A minibinder against a bacterial recombinase domain-containing protein

The target was a bacterial protein annotated as containing a recombinase domain, and the sequence used may represent only part of it. The site spanned a helical region, short strands and the adjoining loops, mixing hydrophobic and charged side chains. The binder had 69 residues, arranged as an opening loop and three helices. All structures and binding effects described here were computed, not measured, and may be mistaken.

Target sequence: MNDEEQVPQARTPAAPADAGETPVEKLEALGVRGILRQLARDGQIIDVRCEMPQCYSFRGRRYFEPRSPGADWMPTADHYPRLKMHGGQLTPDNVRLAHRLCNQRDYIWRKKINAMLGKRMSLEEIAEKLNVAKVPTIHGTNRWTAASVRKAFVS

Starting binder sequence: MRDFYSFDSLDDLFEFFKFAFGGQFGPGEFTEEQKNMIREFMASWLKRQLKRVLGVDLSREEFERLFNR

The two are predicted to dock like this:
């Protein structure tokens, strides 16, 4: 009569006789608070991180600060994968989390690249100019290429 | 060791996302439509975290059962 003794199990070769709770059943037993603590990392409740490919946080840790002077490291909702500058709407499936600073820098460099294209610079010329000036890529890679400049423009 | 976010309930997590959306929605009280958008994003985000961190891929019905549906 005890359901612990009769739990059906995922099938493969013969299932062990002492099969435990399913993953969902284990989460139900924890409750919401327990689930949130299981998502914690390094003593933090939830692994909430900046999702920008290029993040300027200390050592790439990507953590948000709850009360950042100047708001640089606070969380913001960012339009993604369709950027606001490309007509993206703020919908549940078009949002990522980003540091305010990281989001601003991504926007600024995309605008500057657009301006350089408007001045008839080639993708290759733009990449070289950015590399000579030692501008970090917005993609988290080490150097700009014509392809990465194109990616900054279209996506 | 520093100021990190700590969440003991879905209400705590919702307040975090309200703060994150503040720049998009502007000052003042959020409308019910705005709050619902945040709840939908929060649900999607939680599903992704459960899969990424715990390896658990929830159906919609399973998610609702766990998180008060």
């Amino acid at each position: 009569m005890n359901d612990e003794e009769q739990v059906p199990q995922a099938r493969t070769p013969a299932a062990p006789a002492d099969a435990g709770e399913t993953p969902v059943e284990k989460l139900e037993a924890l409750g919401v608070r327990g689930i949130l603590r299981q998502l914690a990392r390094d003593g933090q409740i939830i692994d909430v991180r900046c999702e920008m490919p290029q993040c300027y946080s200390f050592r790439g840790r990507r953590y948000f600060e709850p009360r950042s002077p100047g708001a640089d490291w606070m969380p913001t909702a960012d339009h993604y994968p369709r950027l606001k500058m490309h007509g993206g709407q703020l919908t549940p499936d078009n949002v990522r989390l980003a540091h305010r600073l990281c989001n601003q820098r991504d926007y600024i460099w995309r605008k500057k690249i657009n301006a350089m294209l408007g001045k008839r610079m080639s993708l290759e010329e733009i990449a070289e100019k950015l590399n000579v000036a030692k501008v970090p890529t917005i993609h988290g890679t080490n150097r700009w290429t014509a392809a990465s400049v194109r990616k900054a423009f279209v996506s | 060791m520093r100021d990190f976010y700590s969440f003991d309930s879905l209400d705590d997590l919702f307040e975090f996302f309200k703060f994150a959306f503040g720049g998009q929605f502007g000052p003042g009280e959020f409308t019910e439509e705005q709050k619902n958008m945040i709840r939908e994003f929060m649900a999607s985000w939680l599903k992704r975290q459960l899969k990424r961190v715990l390896g658990v891929d929830l159906s919609r019905e399973e998610f609702e059962r766990l998180f008060n549906r």

The starting binder served as the working design until a variant surpassed it. Mutations always refer to binder residues.

Leucine in place of Phe41 in the second helix, with glutamine in place of Arg65 in the third, seemed to hurt predicted binding. The leucine kept target Val95 and reached Thr91 and Pro92 but left Leu97, while the glutamine reduced a salt bridge with target Glu28 to a hydrogen bond. Binder Ala20 also lost its backbone hydrogen bond to target Ala77.

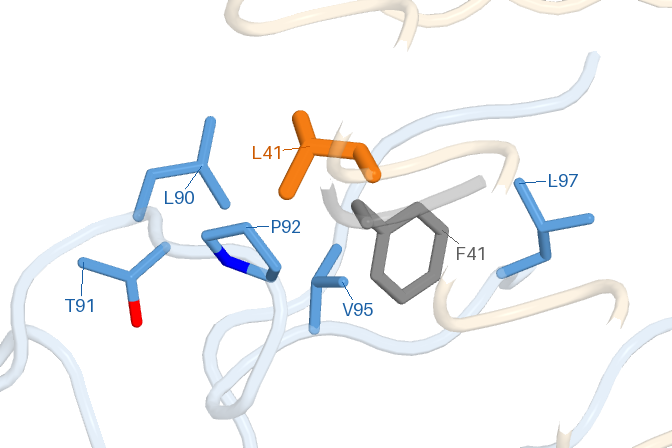
Leucine (orange) in place of Phe41 (gray), with target Pro92, Val95 and Leu97 (blue). In every panel, a dashed line is a polar contact in that particular model; the description keeps to bonds found in a majority of the models.

Tyrosine in place of Trp45 and valine in place of Leu54, both in the second helix, appeared detrimental to modelled binding. The tyrosine hydrogen-bonded to the backbone of target Asp47 and Val48 but gave up packing on Ile46. Valine, shorter than leucine, no longer reached target Gln38 and Leu39. The new polar contacts apparently did not repay the lost packing.

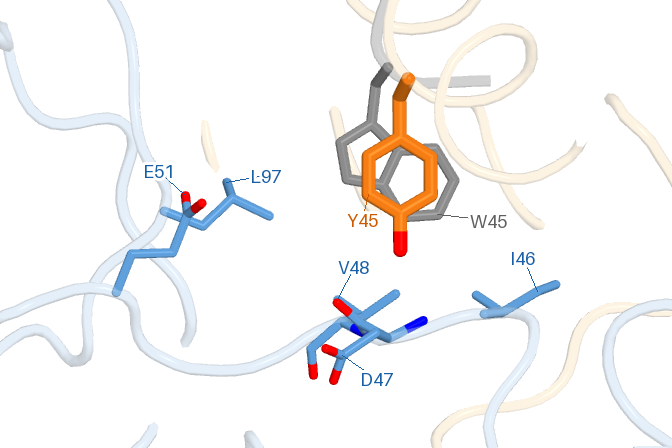
Tyrosine in place of Trp45, with target Ile46, Asp47 and Val48.

When it came to tryptophan in place of Phe17, isoleucine in place of Phe21, leucine in place of Met37 and lysine in place of Leu50, across the first two helices, predicted binding got far worse. The tryptophan kept target Leu97, but Ile21 lost target Leu90 and Val95, and Leu37 retained only target Pro92. The lysine abandoned target Leu39, a greasy partner ill suited to a charge, and the binder shifted.

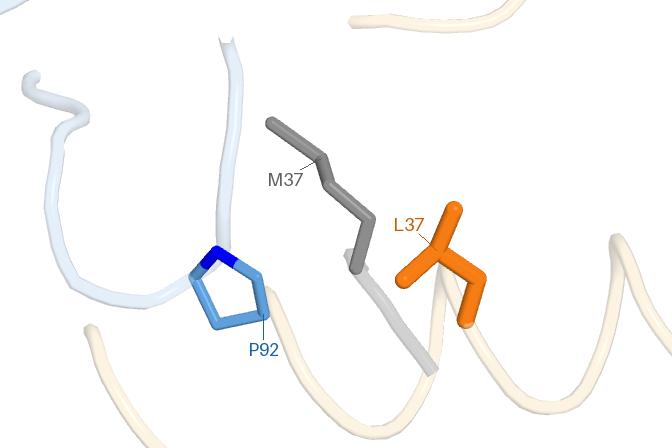
Leucine in place of Met37 near target Pro92, with the old binder overlaid on the new pose.

With arginine in place of Leu46 in the second helix and leucine in place of Phe67 in the third, the binder was expected to underperform the working design. The arginine packed on target Val32 and Leu36 but lay near Arg33, where repulsion was plausible. The smaller Leu67 held target Val32 and lost Ile35, and the binder moved on the site.

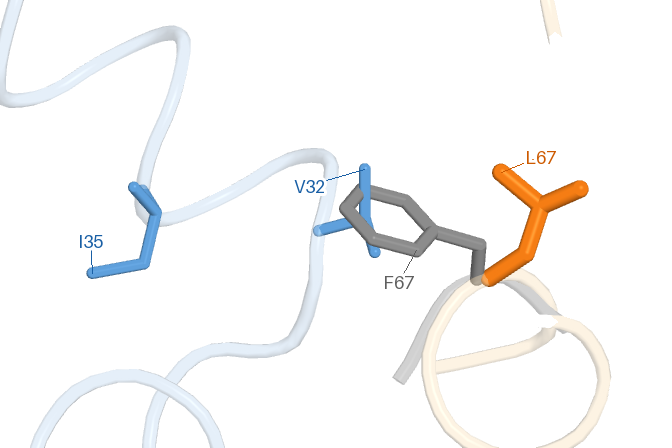
Leucine in place of Phe67, with target Val32 and Ile35.

The binder bearing histidine in place of Glu40 and methionine in place of Phe41, neighbors in the second helix, was predicted to engage the target less tightly. Histidine lay on target Pro92 as glutamate had, while methionine traded target Leu97 for Leu90 and Pro92. The backbone bond to target Ala77 disappeared again, suggesting that the rigid ring at 41 helped seat the first helix.

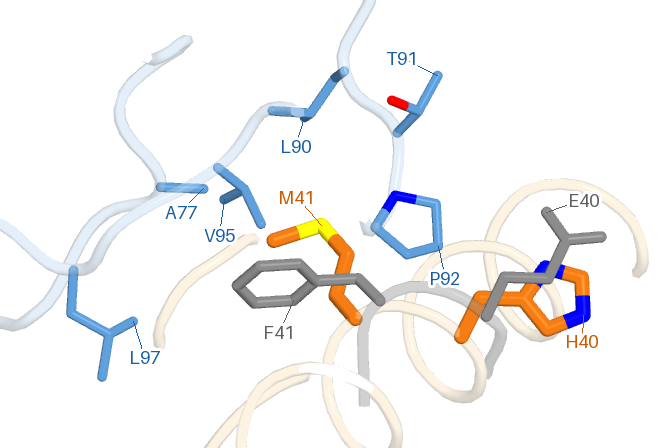
Methionine in place of Phe41 and histidine in place of Glu40, with target Pro92, Val95 and Leu97.

Lysine in place of Leu10, glutamate in place of Arg52, alanine in place of Leu54 and serine in place of Arg65, spread over all three helices, likely made a poorer binder. Lys10 still touched target Val32, but the salt bridges from position 52 to target Asp47 and from 65 to target Glu28 were gone. Alanine fell short of target Gln38 and Leu39, and the pose changed.

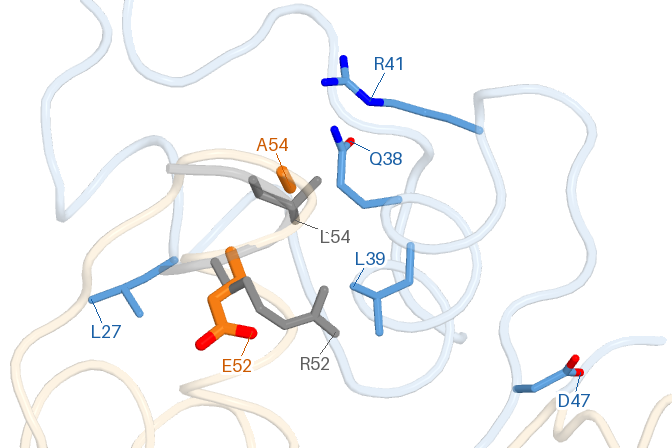
Alanine in place of Leu54 and glutamate in place of Arg52, with target Gln38, Leu39 and Asp47.

Alanine in place of Leu10 and leucine in place of Ala20, both in the first helix, seemed to hurt predicted binding badly. Ala10 only grazed target Val32. Leu20 added packing on target Leu97, yet neither it nor binder Gln24 retained a hydrogen bond to the backbone of target Ala77. The bulkier side chain may have held the helix away from that strand.

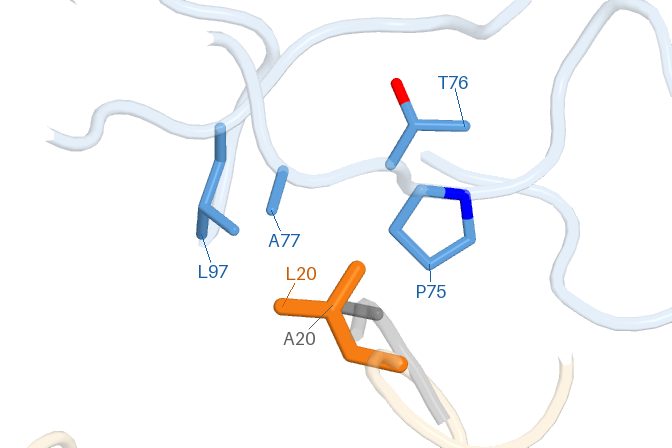
Leucine in place of Ala20, with target Pro75, Thr76, Ala77 and Leu97.

Aspartate in place of Phe19 and glutamate in place of Gln24, also in the first helix, appeared beneficial to modelled binding. Glu24 exchanged the hydrogen bond to target Ala77 for a salt bridge with target Lys84 and stayed against Leu90. Asp19 surrendered most of the ring's packing on target Met74 and Pro75, so the new charge pair was the likelier source of the gain. This variant became the working design.

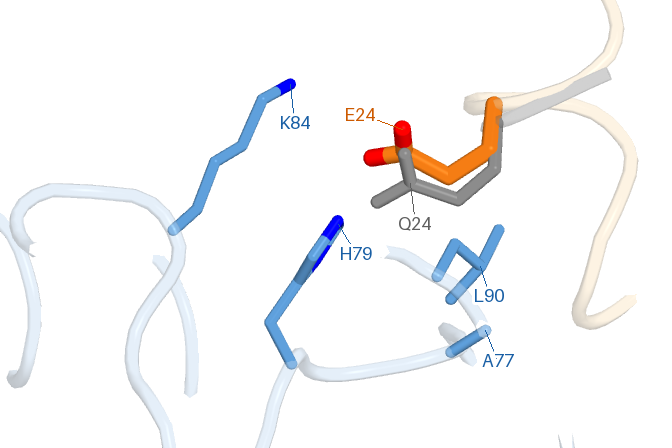
Glutamate in place of Gln24, with target Ala77, Lys84 and Leu90.

With arginine in place of Ser6 and leucine in place of Phe7 in the opening loop, tyrosine in place of Gly22 in the first helix and arginine in place of Gln49 in the second, predicted binding got better. Leu7 left target Val48, settled against Leu36, Ala40 and Ile46, and made a backbone hydrogen bond with target Gln44. Binder Tyr5 made another with target Ile46, so the loop lay along the target much like a strand, although Arg6 contributed little contact.

Tyr22 packed on target Arg67, which glycine had not reached, and Arg49 added a salt bridge to target Asp47 and a hydrogen bond to the backbone of Leu39. No mutation could be credited alone. All four were carried into the new working design, in which binder Asp19 also paired with target Arg67.

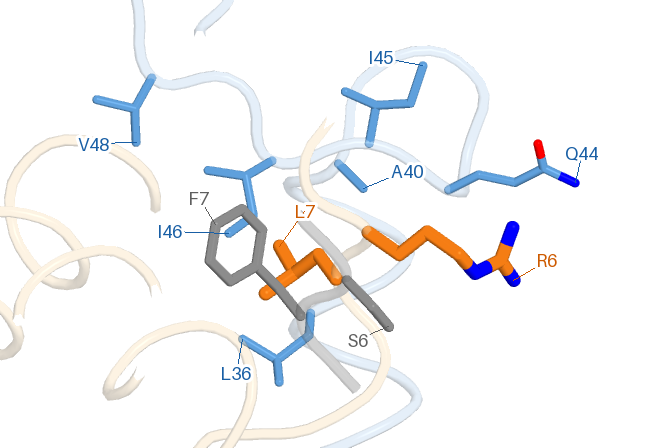
Leucine in place of Phe7 and arginine in place of Ser6, with target Leu36, Ala40, Gln44 and Ile46.

With tyrosine in place of Phe4 in the opening loop and isoleucine in place of Met37 in the second helix, the binder was expected to track the working design closely. The tyrosine preserved packing on target Ile45 and Tyr63 and added a hydrogen bond to the backbone of Gly60, while the isoleucine drew back from target Leu90. The effects may have been small or offsetting, and neither mutation was kept.

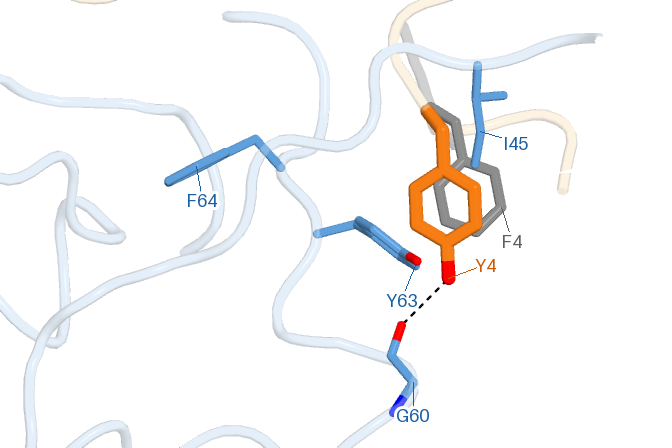
Tyrosine in place of Phe4, with target Ile45, Gly60 and Tyr63.

The binder bearing asparagine in place of Asp3, glutamate in place of Tyr5 and serine in place of Gly55, all in loops, plus tyrosine in place of Phe25 in the first helix, was predicted to engage the target less tightly. Tyr25 kept target Leu90, and positions 3 and 55 had little contact to lose. Tyr5 had lain across target Ile46, Phe64, Glu65, Pro66 and Pro75, and glutamate reproduced none of this. The loop's backbone bonds to target Gln44 and Ile46 went too, making position 5 the probable cause.

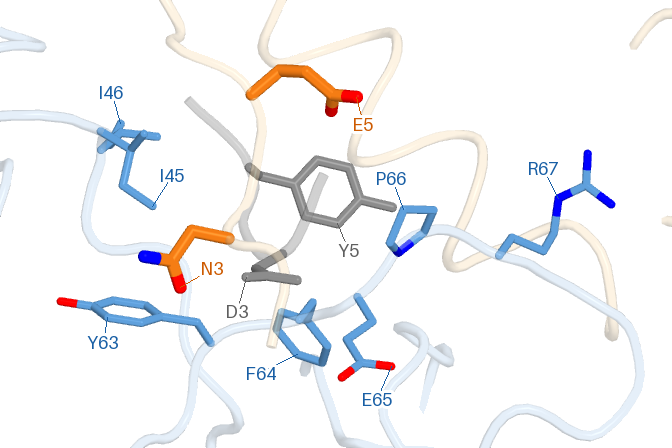
Glutamate in place of Tyr5 and asparagine in place of Asp3, with target Ile46, Phe64 and Pro66.

Isoleucine in place of Arg2 in the opening loop, threonine in place of Asp19 and glycine in place of Glu24 in the first helix, and glutamate in place of Leu54 in the second likely gave a poorer binder. Removing the two acids broke the salt bridges to target Arg67 and Lys84, though Thr19 packed on target Pro75. Ile2 left target Pro66, and Glu54 lost the hydrophobic contact with target Leu39.

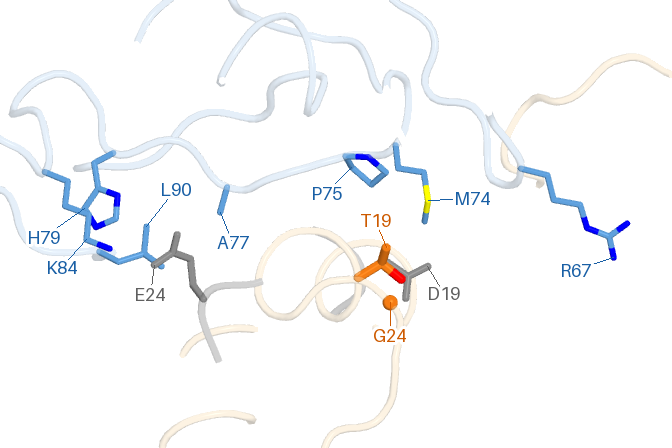
Threonine in place of Asp19 and glycine in place of Glu24, with target Arg67, Pro75 and Lys84.

Methionine in place of Phe4, glutamate in place of Arg6 and isoleucine in place of Leu7 in the opening loop, with lysine in place of Leu50 in the second helix, seemed to hurt predicted binding. Met4 lost target Ile45, Glu6 made no lasting contact, and Ile7 moved from target Leu36, Ala40 and Ile46 to Val48 as the loop's backbone bonds broke. Lysine again failed to replace leucine's packing, here on target Leu27 and Leu39.

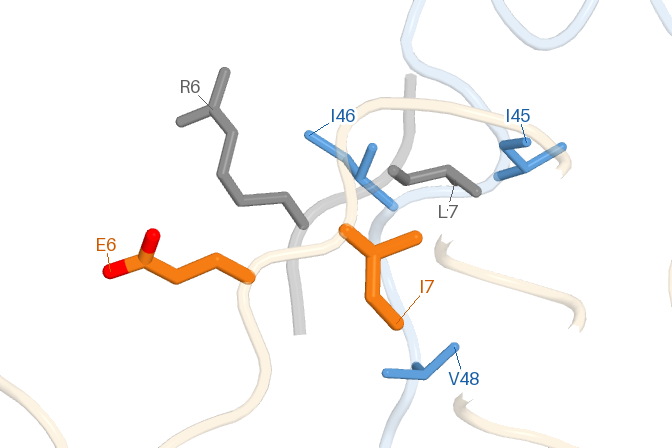
Isoleucine in place of Leu7 and glutamate in place of Arg6 near target Ile46 and Val48, with the old binder overlaid on the new pose.

Serine in place of Leu10, tryptophan in place of Asp19 and leucine in place of Glu24 in the first helix, with phenylalanine in place of Glu62 in the third, appeared highly detrimental to modelled binding. Trp19 spread over target Pro66, Arg67 and Met74, and Phe62 extended from target Val24 to Leu27, Glu28 and Ile35. However, the salt bridges to target Arg67 and Lys84 vanished, Ser10 lost target Leu36, and binder Tyr5 left target Ile46. The added hydrophobic surface evidently did not compensate.

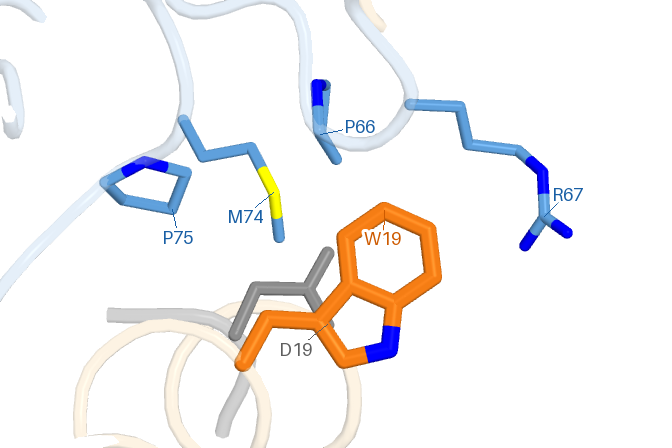
Tryptophan in place of Asp19, with target Pro66, Arg67 and Met74.

When it came to glutamate in place of Tyr22 in the first helix, methionine in place of Gly55 and alanine in place of Val56 in the later loop, and methionine in place of Leu66 in the third helix, predicted binding got much worse. Glu22 gained a salt bridge to target Arg67, and Met55 found no partner. Ala56 lost target Pro23 and Leu27, Met66 lost target Leu27 and Glu28, and the binder shifted, suggesting that the hydrophobic pair had anchored this end.

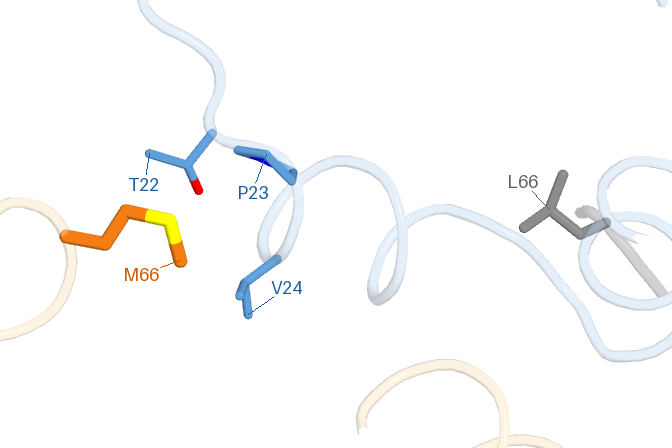
Methionine in place of Leu66 near target Pro23 and Val24, with the old binder overlaid on the new pose.

With histidine in place of Arg6 in the opening loop, isoleucine in place of Leu10 and methionine in place of Phe17 in the first helix, and leucine in place of Arg49 in the second, the binder was expected to perform about like the working design. His6 remained peripheral, while Ile10, Met17 and Leu49 kept packing on target Val32, Leu97 and Leu39, respectively. The salt bridge to target Asp47 and the backbone bond to target Ile46 were lost, so the contacts did not fully explain the tie. The working design stood.

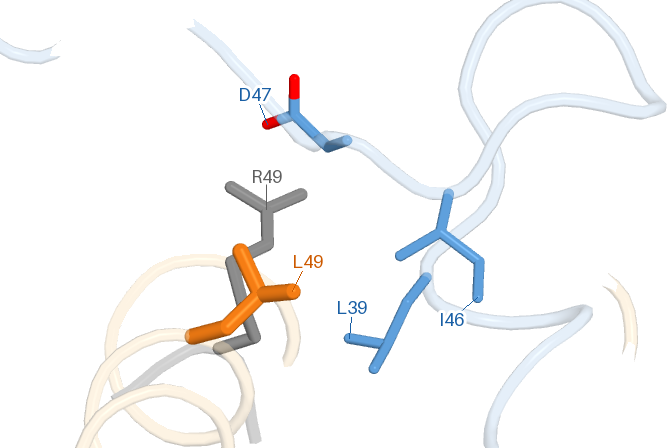
Leucine in place of Arg49, with target Leu39 and Asp47.

The binder bearing glutamate in place of Phe16 and methionine in place of Phe25 in the first helix, with aspartate in place of Glu40 and tyrosine in place of Phe41 in the second, was predicted to engage the target far less tightly. Phe16 had sat among target Ile46, Val48, Phe64, Pro75 and Leu97, a nonpolar cluster unsuited to a carboxylate, and Glu16 merely brushed Ile46. Met25 lost target Leu90, and Asp40 stayed marginal. In the shifted pose, Tyr41 left target Thr91, Pro92 and Val95 for Leu97 and a hydrogen bond to Glu51.

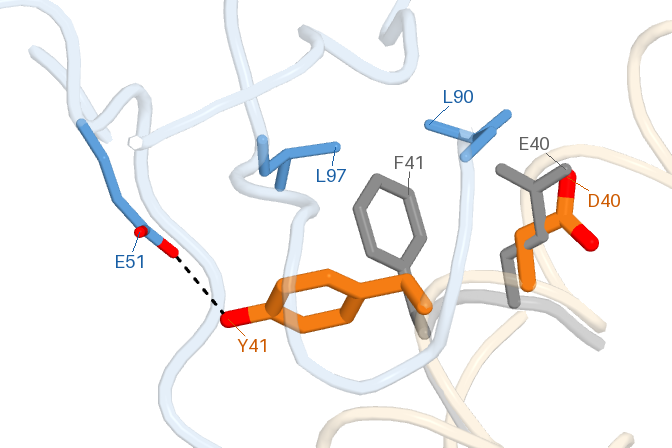
Tyrosine in place of Phe41 and aspartate in place of Glu40 near target Glu51, Leu90 and Leu97, with the old binder overlaid on the new pose.

Glycine in place of Phe17 and leucine in place of Phe21 in the first helix, serine in place of Val56 in the later loop and tyrosine in place of Arg65 in the third helix likely made a much poorer binder. Leu21 kept target Ala77 and Leu90, but Gly17 lost target Leu97 and may have weakened the helix. Ser56 released target Pro23 and Leu27. Tyr65 packed on target Val24 and Glu28, with a hydrogen bond replacing the salt bridge, and the binder was displaced.

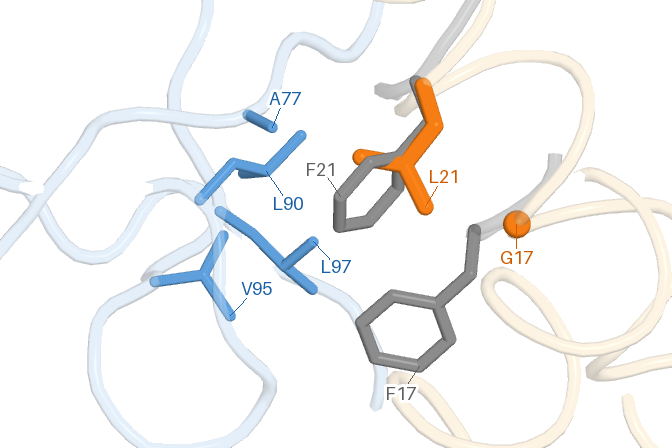
Leucine in place of Phe21 and glycine in place of Phe17, with target Ala77, Leu90 and Leu97.

Leucine in place of Tyr5 and asparagine in place of Arg6 in the opening loop, with leucine in place of Glu40 and isoleucine in place of Leu46 in the second helix, seemed to hurt predicted binding. Leu40 gained packing on target Pro92, and positions 6 and 46 remained marginal. Leu5 held only target Phe64, and the loop's backbone bonds were lost. As with glutamate there, the tyrosine's broad ring and hydrogen bonding were apparently missed.

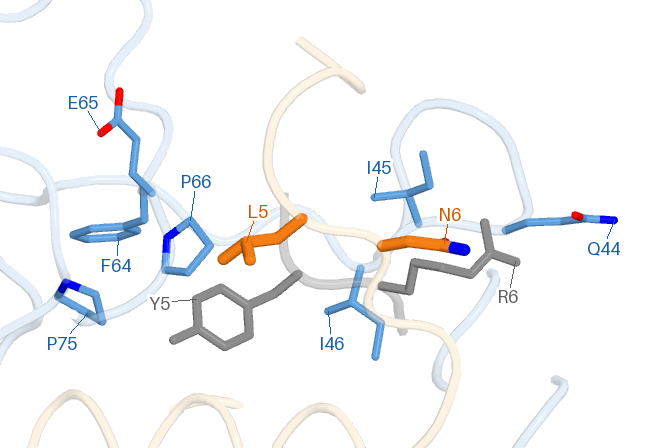
Leucine in place of Tyr5 and asparagine in place of Arg6, with target Ile46, Phe64 and Pro66.

The best design overall therefore carried Arg6, Leu7, Asp19, Tyr22, Glu24 and Arg49. It was predicted to bind far better than the starting binder, with a confidently modelled interface.

Final binder sequence: MRDFYRLDSLDDLFEFFKDAFYGEFGPGEFTEEQKNMIREFMASWLKRRLKRVLGVDLSREEFERLFNR

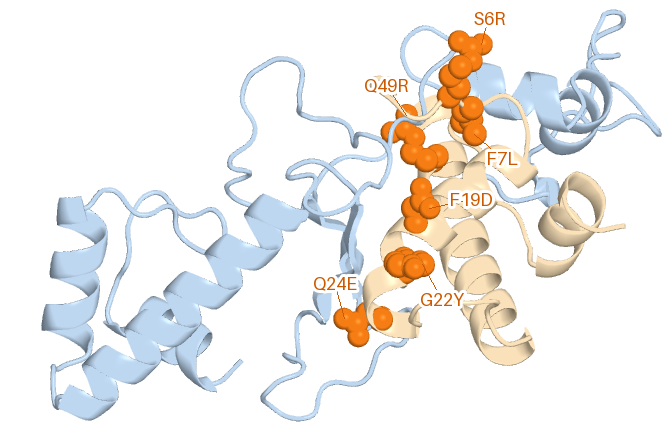
The final complex, with the target pale blue, the binder pale orange and the side chains that differ from the start as orange spheres.

The predictions favored a broad hydrophobic interface, though mutations always came in groups and each position's role is inferred. At its center, binder Phe16 covered target Ile46, Val48, Phe64, Pro75 and Leu97, while a small Ala20 allowed a backbone bond to target Ala77. Binder Phe21, Phe25 and Phe41 covered the patch around target Leu90 and Val95. Against the target's helices, the preference was for nonpolar side chains of sufficient reach at binder positions 10, 50, 54, 56, 66 and 67. In the opening loop, it was for an aromatic residue at 4, tyrosine at 5 and leucine at 7.

Around this core, the predictions favored acids at binder positions 19 and 24, facing target Arg67 and Lys84, and arginine at 65, facing target Glu28. Arginine at 49 suited target Asp47 but appeared replaceable, and positions 6 and 17 tolerated some change. The computed outcomes argued against charge at 16 or 50, bulk at 20, shrinking the hydrophobic anchors, and trading the first helix's salt bridges for extra nonpolar surface.